The surface this nanobody covers is mostly one face of a helix, where small residues alternate with glutamines, a tryptophan and a histidine, bordered by charged side chains. It belongs to a winged helix-turn-helix domain-containing protein from Phycisphaerae. Every structure and outcome here is a model's prediction, not a measurement.

Target: MRETIGQAAGQIWHLLANTSEPINITDIPKRTKLTAQIAYQGLGWLAREEKIEYNQKGRSIWISLK

Starting nanobody: QVQLQESGGGLVQAGGSLRLSCAASGRTDDNYSMAWFRQTPGKEREFVAAIAWKNGKTLYADSVKGRLTISRGNAKNTVSLQMNVLKPDDTAVYYCAAFFIVNGELEYYWGQGTQVTVSS

Backbone model:
């Protein structure tokens, strides 16, 4: 599980680094080809490393790089 | 298809330095990232570092921060991992990876790996 989470974090980071706009958190699994569980664990890893921001807009949560 | 070729692995004494390189072939656009992962026998593959090609942003695992540096060359398809002040714990097979965005979705490619061994 740890390898998968670290790999997922790198993949999510790549997506965010190459996108000029914040990404809806619910779109991240599809755009990274990860299951939702793995994607959210990878996001948790990035958040623990202080690499991402969460921005709530209504019912949606949007993710961007710090 | 993208193919990745790692080079520069080998045996080095603790405190030493080593430079890994990875060349990607088969794709030339700048909408990608390259990364290094490493794996020791019996353990899961661990993220090391990544660089986004278009803007040069980097990401490092905490365990290597300040000692390992990922960089890109003038050629769009080559990435390096400069490894300084190496420790026995850095012993692993190092894998290069490339991540591309195609039609809004990520695609992934992996190299075969190169062995780095750090002796005391």
């Amino acid at each position: 599980m740890r390898e998968t989470i670290g790999q997922a974090a790198g993949q999510i980071w790549h997506l965010l680094a190459n996108t000029s706009e914040p990404i809806n958190i619910t779109d991240i699994p599809k755009r990274t080809k990860l299951t939702a569980q793995i994607a959210y664990q990878g996001l948790g890893w990035l958040a623990r490393e202080e690499k991402i921001e969460y921005n709530q807009k209504g019912r949606s949560i949007w993710i961007s790089l710090k | 298809q993208v193919q990745l070729q790692e080079s520069g692995g080998g045996l080095v004494q603790a405190g030493g330095s080593l430079r890994l390189s990875c060349a990607a072939s088969g794709r030339t656009d700048d909408n990608y990232s390259m990364a290094w992962f490493r794996q020791t026998p019996g353990k899961e593959r661990e993220f090391v570092a990544a660089i986004a090609w278009k803007n040069g942003k980097t990401l490092y695992a905490d365990s290597v921060k300040g000692r390992l540096t990922i960089s890109r060359g003038n050629a769009k398809n080559t990435v390096s991992l400069q490894m300084n002040v190496l420790k026995p714990d850095d012993t692993a097979v190092y894998y290069c990876a490339a991540f591309f965005i195609v039609n809004g979705e990520l695609e992934y490619y992996w190299g075969q790996g190169t062995q780095v061994t750090v002796s005391s």

Numbering is sequential along each chain, with no antibody scheme. All changes are in the nanobody, and the starting design is the first running best.

## Mutant 1: CDR1 and CDR3

Q: Asn31 grazes the target's Asn18, and Tyr108 rests on its Gln11. What does N31T/Y108T do?

A: It ranks about the same. Thr31 stays peripheral, while Thr108 hydrogen-bonds to the target's Gln11, perhaps making up for the lost ring.

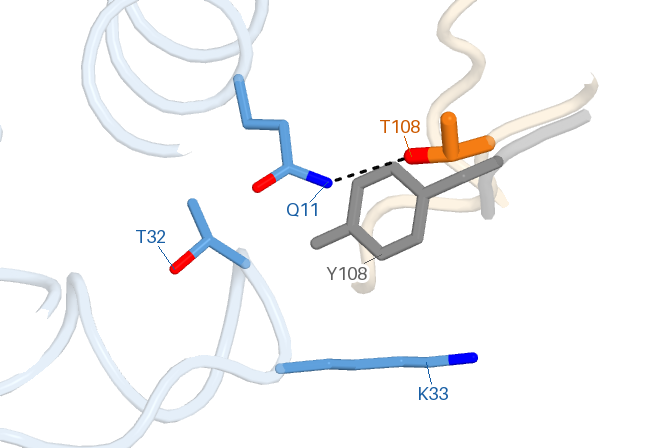
Y108T by the target's Gln11, Thr32 and Lys33, with the old side chain gray, the new one orange and target residues blue. The close-ups each come from a single predicted structure, whose polar contacts are dashed; some don't hold up in repeat predictions, and the text doesn't count them.

## Mutant 2: position 31

Q: How about N31S, at the same light contact with the target's Asn18?

A: Predicted binding holds steady. Ser31 only skims the target's His14 and Asn18, so this side chain probably contributes little.

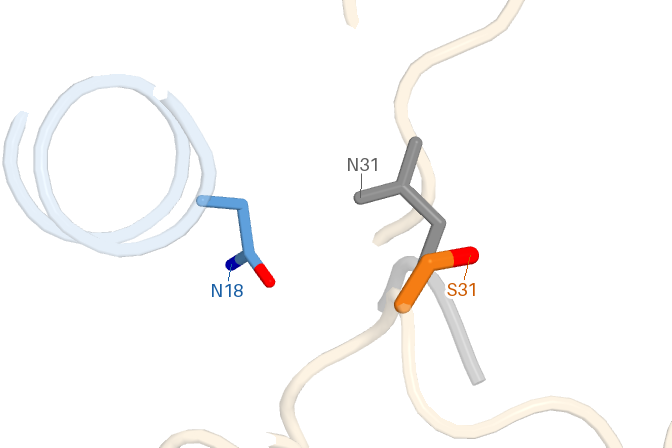
N31S beside the target's Asn18.

## Mutant 3: CDR2 and CDR3

Q: Ala52 lies against the target's Trp13, Phe100 brushes its His14, and Glu105 skirts its Lys30, Arg31 and Lys33. What follows from A52E/F100Y/E105D?

A: The mutant ranks worse, and its placement is uncertain. A carboxylate crowded against tryptophan could be costly, but no single change can be blamed.

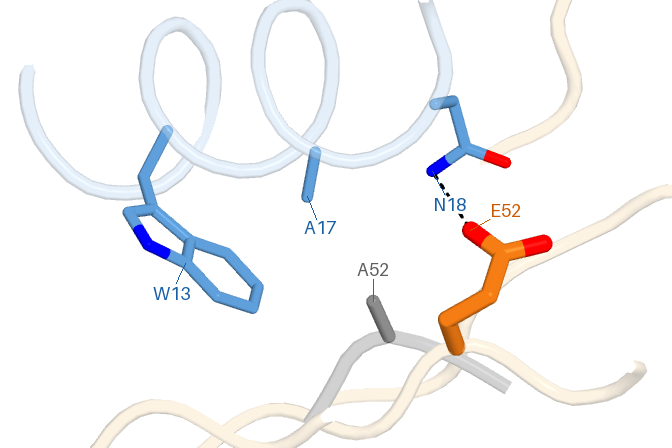
A52E near the target's Trp13, Ala17 and Asn18.

## Mutant 4: two leucines

Q: Leu59 contacts the target's Trp13 and Lys51. Leu106 nestles among its Gln11, His14 and Thr32, with a backbone hydrogen bond to its Arg31. How does L59F/L106W fare?

A: It is predicted to diminish binding, and no reliable complex emerges. Either aromatic ring may be too bulky for a leucine's space.

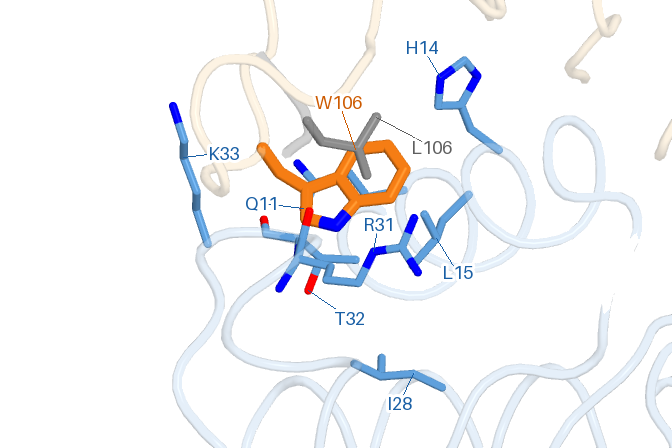
L106W, overlaid on the earlier design's pose, among the target's Gln11, His14, Leu15, Ile28, Arg31, Thr32 and Lys33.

## Mutant 5: position 99

Q: Phe99 covers the target's Gln11 and His14, hydrogen-bonding to the latter through its backbone. What happens with F99W?

A: The ranking hardly moves. Trp99 keeps those contacts and reaches the target's Gly10, which the nanobody's Phe47 lets go. Either ring seems to fit.

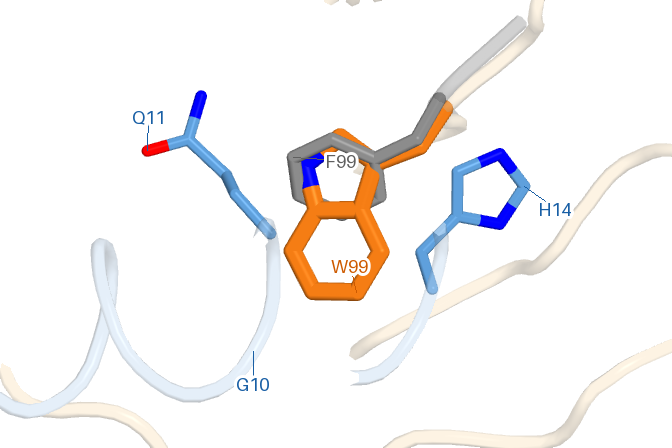
F99W with the target's Gly10, Gln11 and His14.

## Mutant 6: position 51

Q: Ile51 has only glancing contact with the target's Trp13. What does I51T bring?

A: It ranks about level, though the modelled arrangement is too doubtful to show what threonine does there.

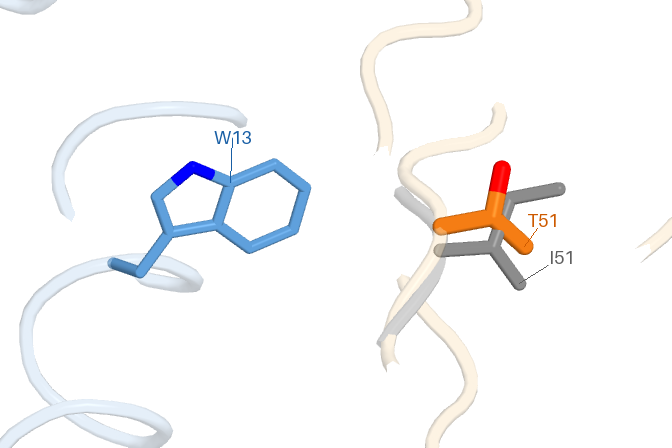
I51T near the target's Trp13.

## Mutant 7: neighbours in CDR1

Q: Asn31 and Tyr32 both graze the target's Asn18, and Tyr32 also its His14. What comes of N31S/Y32I?

A: Predicted binding is essentially unchanged. Both new residues remain at the fringe, suggesting that the tyrosine ring is dispensable.

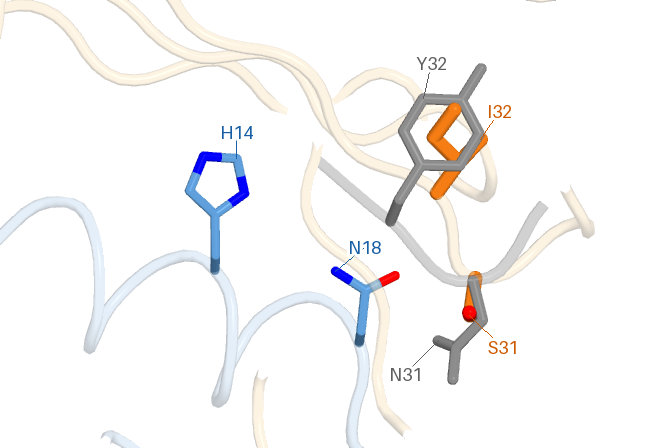
Y32I and N31S by the target's His14 and Asn18.

## Mutant 8: along CDR2

Q: Ala52 presses on the target's Trp13, which Thr58 just reaches. How does A52P/T58G compare?

A: It ranks worse, with no dependable binding position. Proline restricts a backbone and glycine loosens it, so either might disturb CDR2.

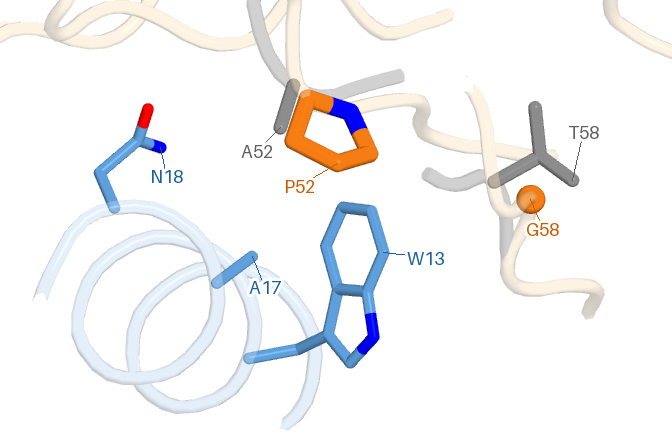
A52P and T58G with the target's Trp13, Ala17 and Asn18.

## Mutant 9: position 106

Q: Leu106 sits among the target's Gln11, His14 and Thr32, its backbone bonded to that of the target's Arg31. What about L106V?

A: This is predicted to boost binding greatly, and it becomes the running best. Val106 retains those partners and adds the target's Leu15. Farther off, the nanobody's Phe37, Ala61 and Asp62 meet the target's Gly6, Trp45 and Glu49, respectively. The shorter side chain may let the whole nanobody settle closer.

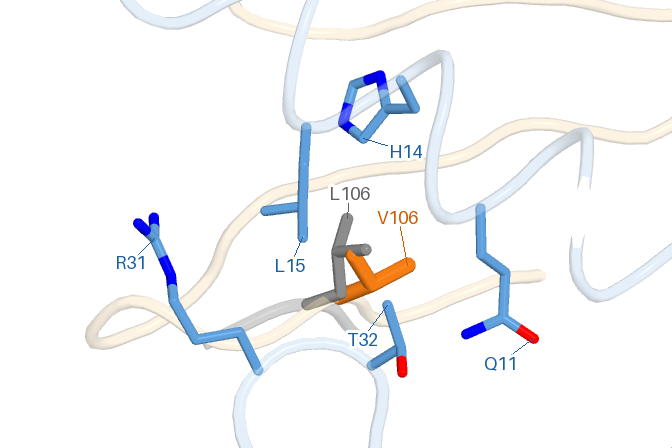
L106V among the target's Gln11, His14, Leu15, Arg31 and Thr32.

## Mutant 10: positions 32 and 101

Q: Tyr32 skims the target's His14 and Asn18, while Ile101 now leans on its His14 and Leu15. What is the effect of Y32M/I101W?

A: The mutant ranks far worse. Met32 stays marginal. Trp101 trades the target's His14 for its Arg31, which loses a hydrogen bond to the backbone of the nanobody's Gly104. The large ring plausibly displaces CDR3, although it is not tested alone.

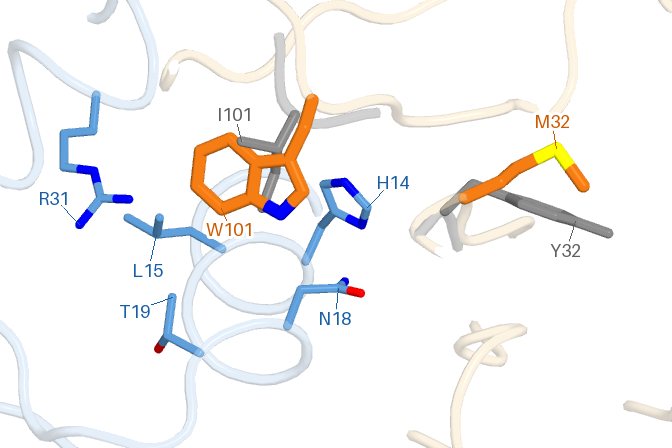
I101W and Y32M near the target's His14, Leu15, Asn18, Thr19 and Arg31.

## Mutant 11: position 108

Q: Tyr108 now hydrogen-bonds to the target's Glu3 and Gln7 and lies against its Gln7 and Gln11. How does Y108P do?

A: Predicted binding diminishes. Pro108 hardly reaches the target's Gln11, and the framework contacts gained with Val106 disappear. Unlike tyrosine or threonine, proline has no hydroxyl to offer this polar patch, and it may also bend the backbone.

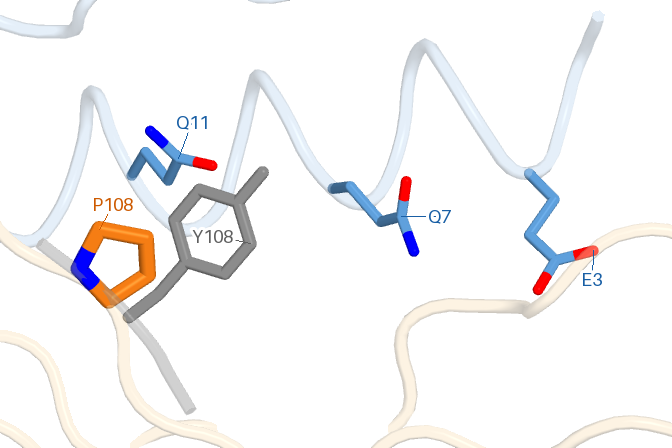
Y108P with the target's Glu3, Gln7 and Gln11.

## Mutant 12: two aromatic residues

Q: Tyr32 and Phe100 both brush the target's His14, and Tyr32 also its Asn18. Where does Y32L/F100D land?

A: It roughly ties with the running best. Both replacements still only graze the target's His14, probably explaining why even a charge is tolerated.

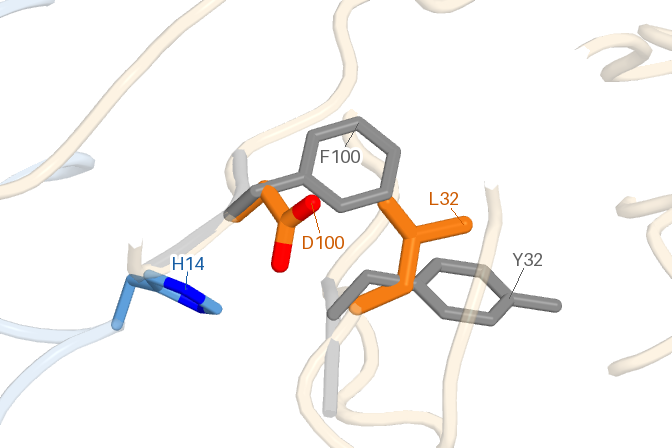
Y32L and F100D beside the target's His14.

## Mutant 13: CDR1 and CDR2

Q: Next to the peripheral Tyr32, Ser33 hydrogen-bonds to the target's His14 and Asn18. Leu59 contacts its Trp13 and Lys51. What does Y32F/S33Y/L59A do?

A: It ranks much worse and cannot be placed reliably. Tyrosine may overfill the serine's site, or alanine may leave a gap at 59.

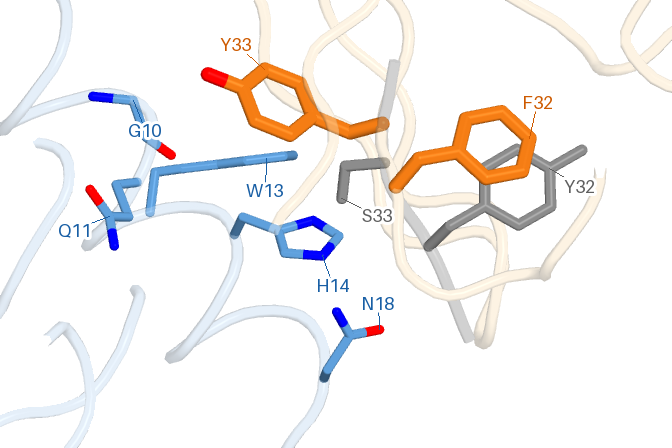
S33Y and Y32F near the target's Gly10, Gln11, Trp13, His14 and Asn18.

## Mutant 14: positions 57 and 59

Q: Lys57 and Leu59 both rest on the target's Trp13, and Leu59 also on its Lys51. What results from K57R/L59M?

A: The pair ranks better and is carried forward. Arg57 reaches the target's Leu65 and hydrogen-bonds to its Lys66 backbone. Met59 keeps leucine's partners, and the nanobody's Phe47 gains the target's Ala9 and Trp13. Arginine's reach and methionine's flexibility could both help.

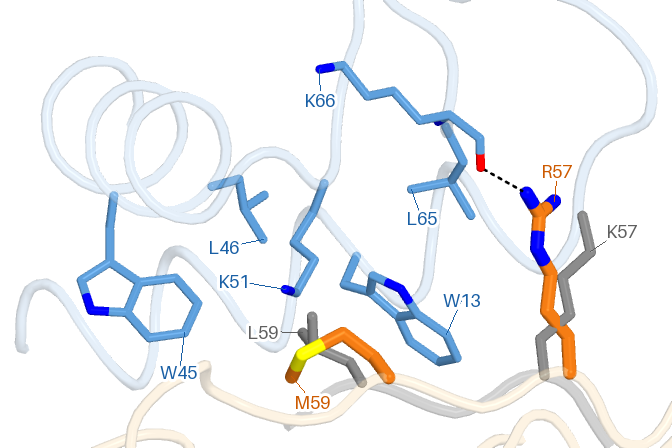
L59M and K57R with the target's Trp13, Trp45, Leu46, Lys51, Leu65 and Lys66.

## Mutant 15: all three loops

Q: Tyr32 is at the rim and Ala52 meets the target's Trp13. Val106 contacts its Gln11, Leu15, Arg31 and Thr32. How does Y32Q/A52Y/V106I turn out?

A: It is predicted to diminish binding. Gln32 remains marginal. Tyr52 spreads onto the target's His14, Ala17 and Asn18, taking a hydrogen bond to Asn18 as the nanobody's Ser33 loses one. Ile106 exchanges the target's Leu15 for its His14. Added bulk at 52 or 106 may unseat the nanobody despite the new contacts.

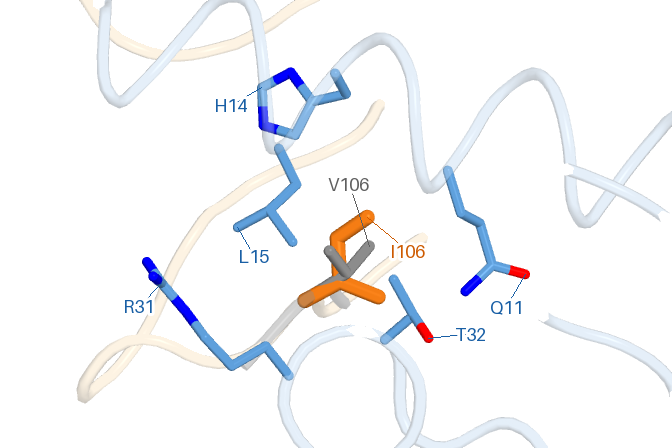
V106I among the target's Gln11, His14, Leu15, Arg31 and Thr32.

## Mutant 16: positions 50, 51 and 99

Q: Ala50 touches the target's Trp13, as Ile51 does faintly, and Phe99 spans its Gly10, Gln11 and His14. What about A50G/I51V/F99T?

A: The ranking is far worse, and the complex is uncertain. All three side chains shrink, possibly hollowing out the centre of the interface.

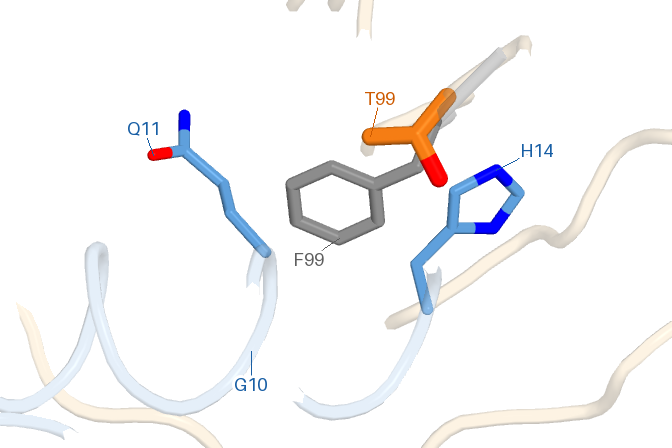
F99T with the target's Gly10, Gln11 and His14.

## Mutant 17: positions 32, 58 and 101

Q: Tyr32 grazes the target's His14 and Asn18, Thr58 grazes its Trp13, and Ile101 lies on its His14 and Leu15. What comes of Y32L/T58I/I101M?

A: Predicted binding gets a boost, and these changes are kept. Leu32 and Ile58 remain peripheral, and Met101 keeps isoleucine's partners. Hydrogen bonds shift: the nanobody's Asn31 and Lys54 gain them to the target's His14 and Asn18, while its Phe99 and Ser33 lose theirs. The contacts do not reveal which change is responsible.

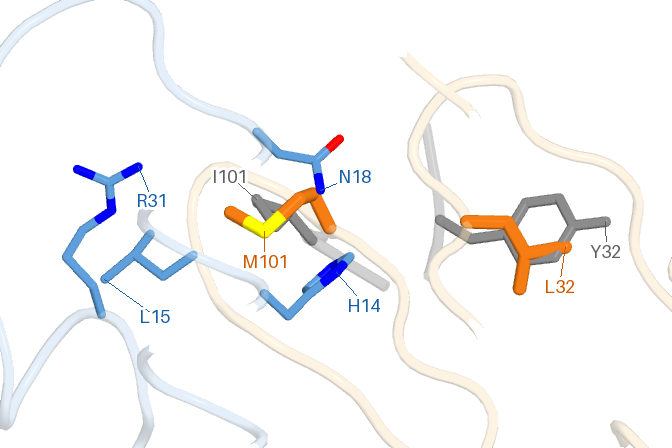
I101M and Y32L near the target's His14, Leu15, Asn18 and Arg31.

## What this target wants

The best design carries Y32L/K57R/T58I/L59M/I101M/L106V. It ranks far better than the start, with a confidently predicted interface.

Final nanobody: QVQLQESGGGLVQAGGSLRLSCAASGRTDDNLSMAWFRQTPGKEREFVAAIAWKNGRIMYADSVKGRLTISRGNAKNTVSLQMNVLKPDDTAVYYCAAFFMVNGEVEYYWGQGTQVTVSS

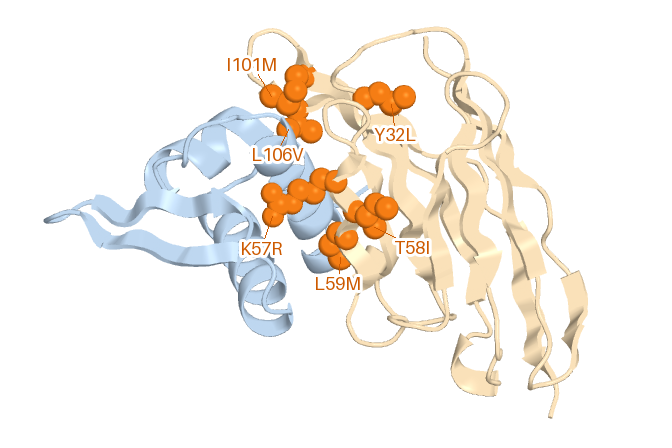
The final complex, with the target pale blue, the nanobody pale orange and changed side chains as orange spheres.

The predictions favor a compact hydrophobic residue at 106, beside the target's Leu15 and Thr32. Valine there is the only gain traced to a single change. Along the main helix they favor an aromatic at 99, an aliphatic chain at 101, a small polar Ser33 at the target's His14, and a hydrogen-bonding side chain such as Tyr108 at its glutamines.

Around the target's Trp13, they favor alanines at 50 and 52, with Arg57 and Met59 as a pair. The framework's Phe37, Phe47 and Trp110 also carry the interface but are never varied, while positions 31, 32 and 100 appear permissive.

The predictions argue against proline at 108. Large rings at 33, 52, 59, 101 and 106 also look best avoided, as does shrinking 99, though each of those appears only alongside other changes.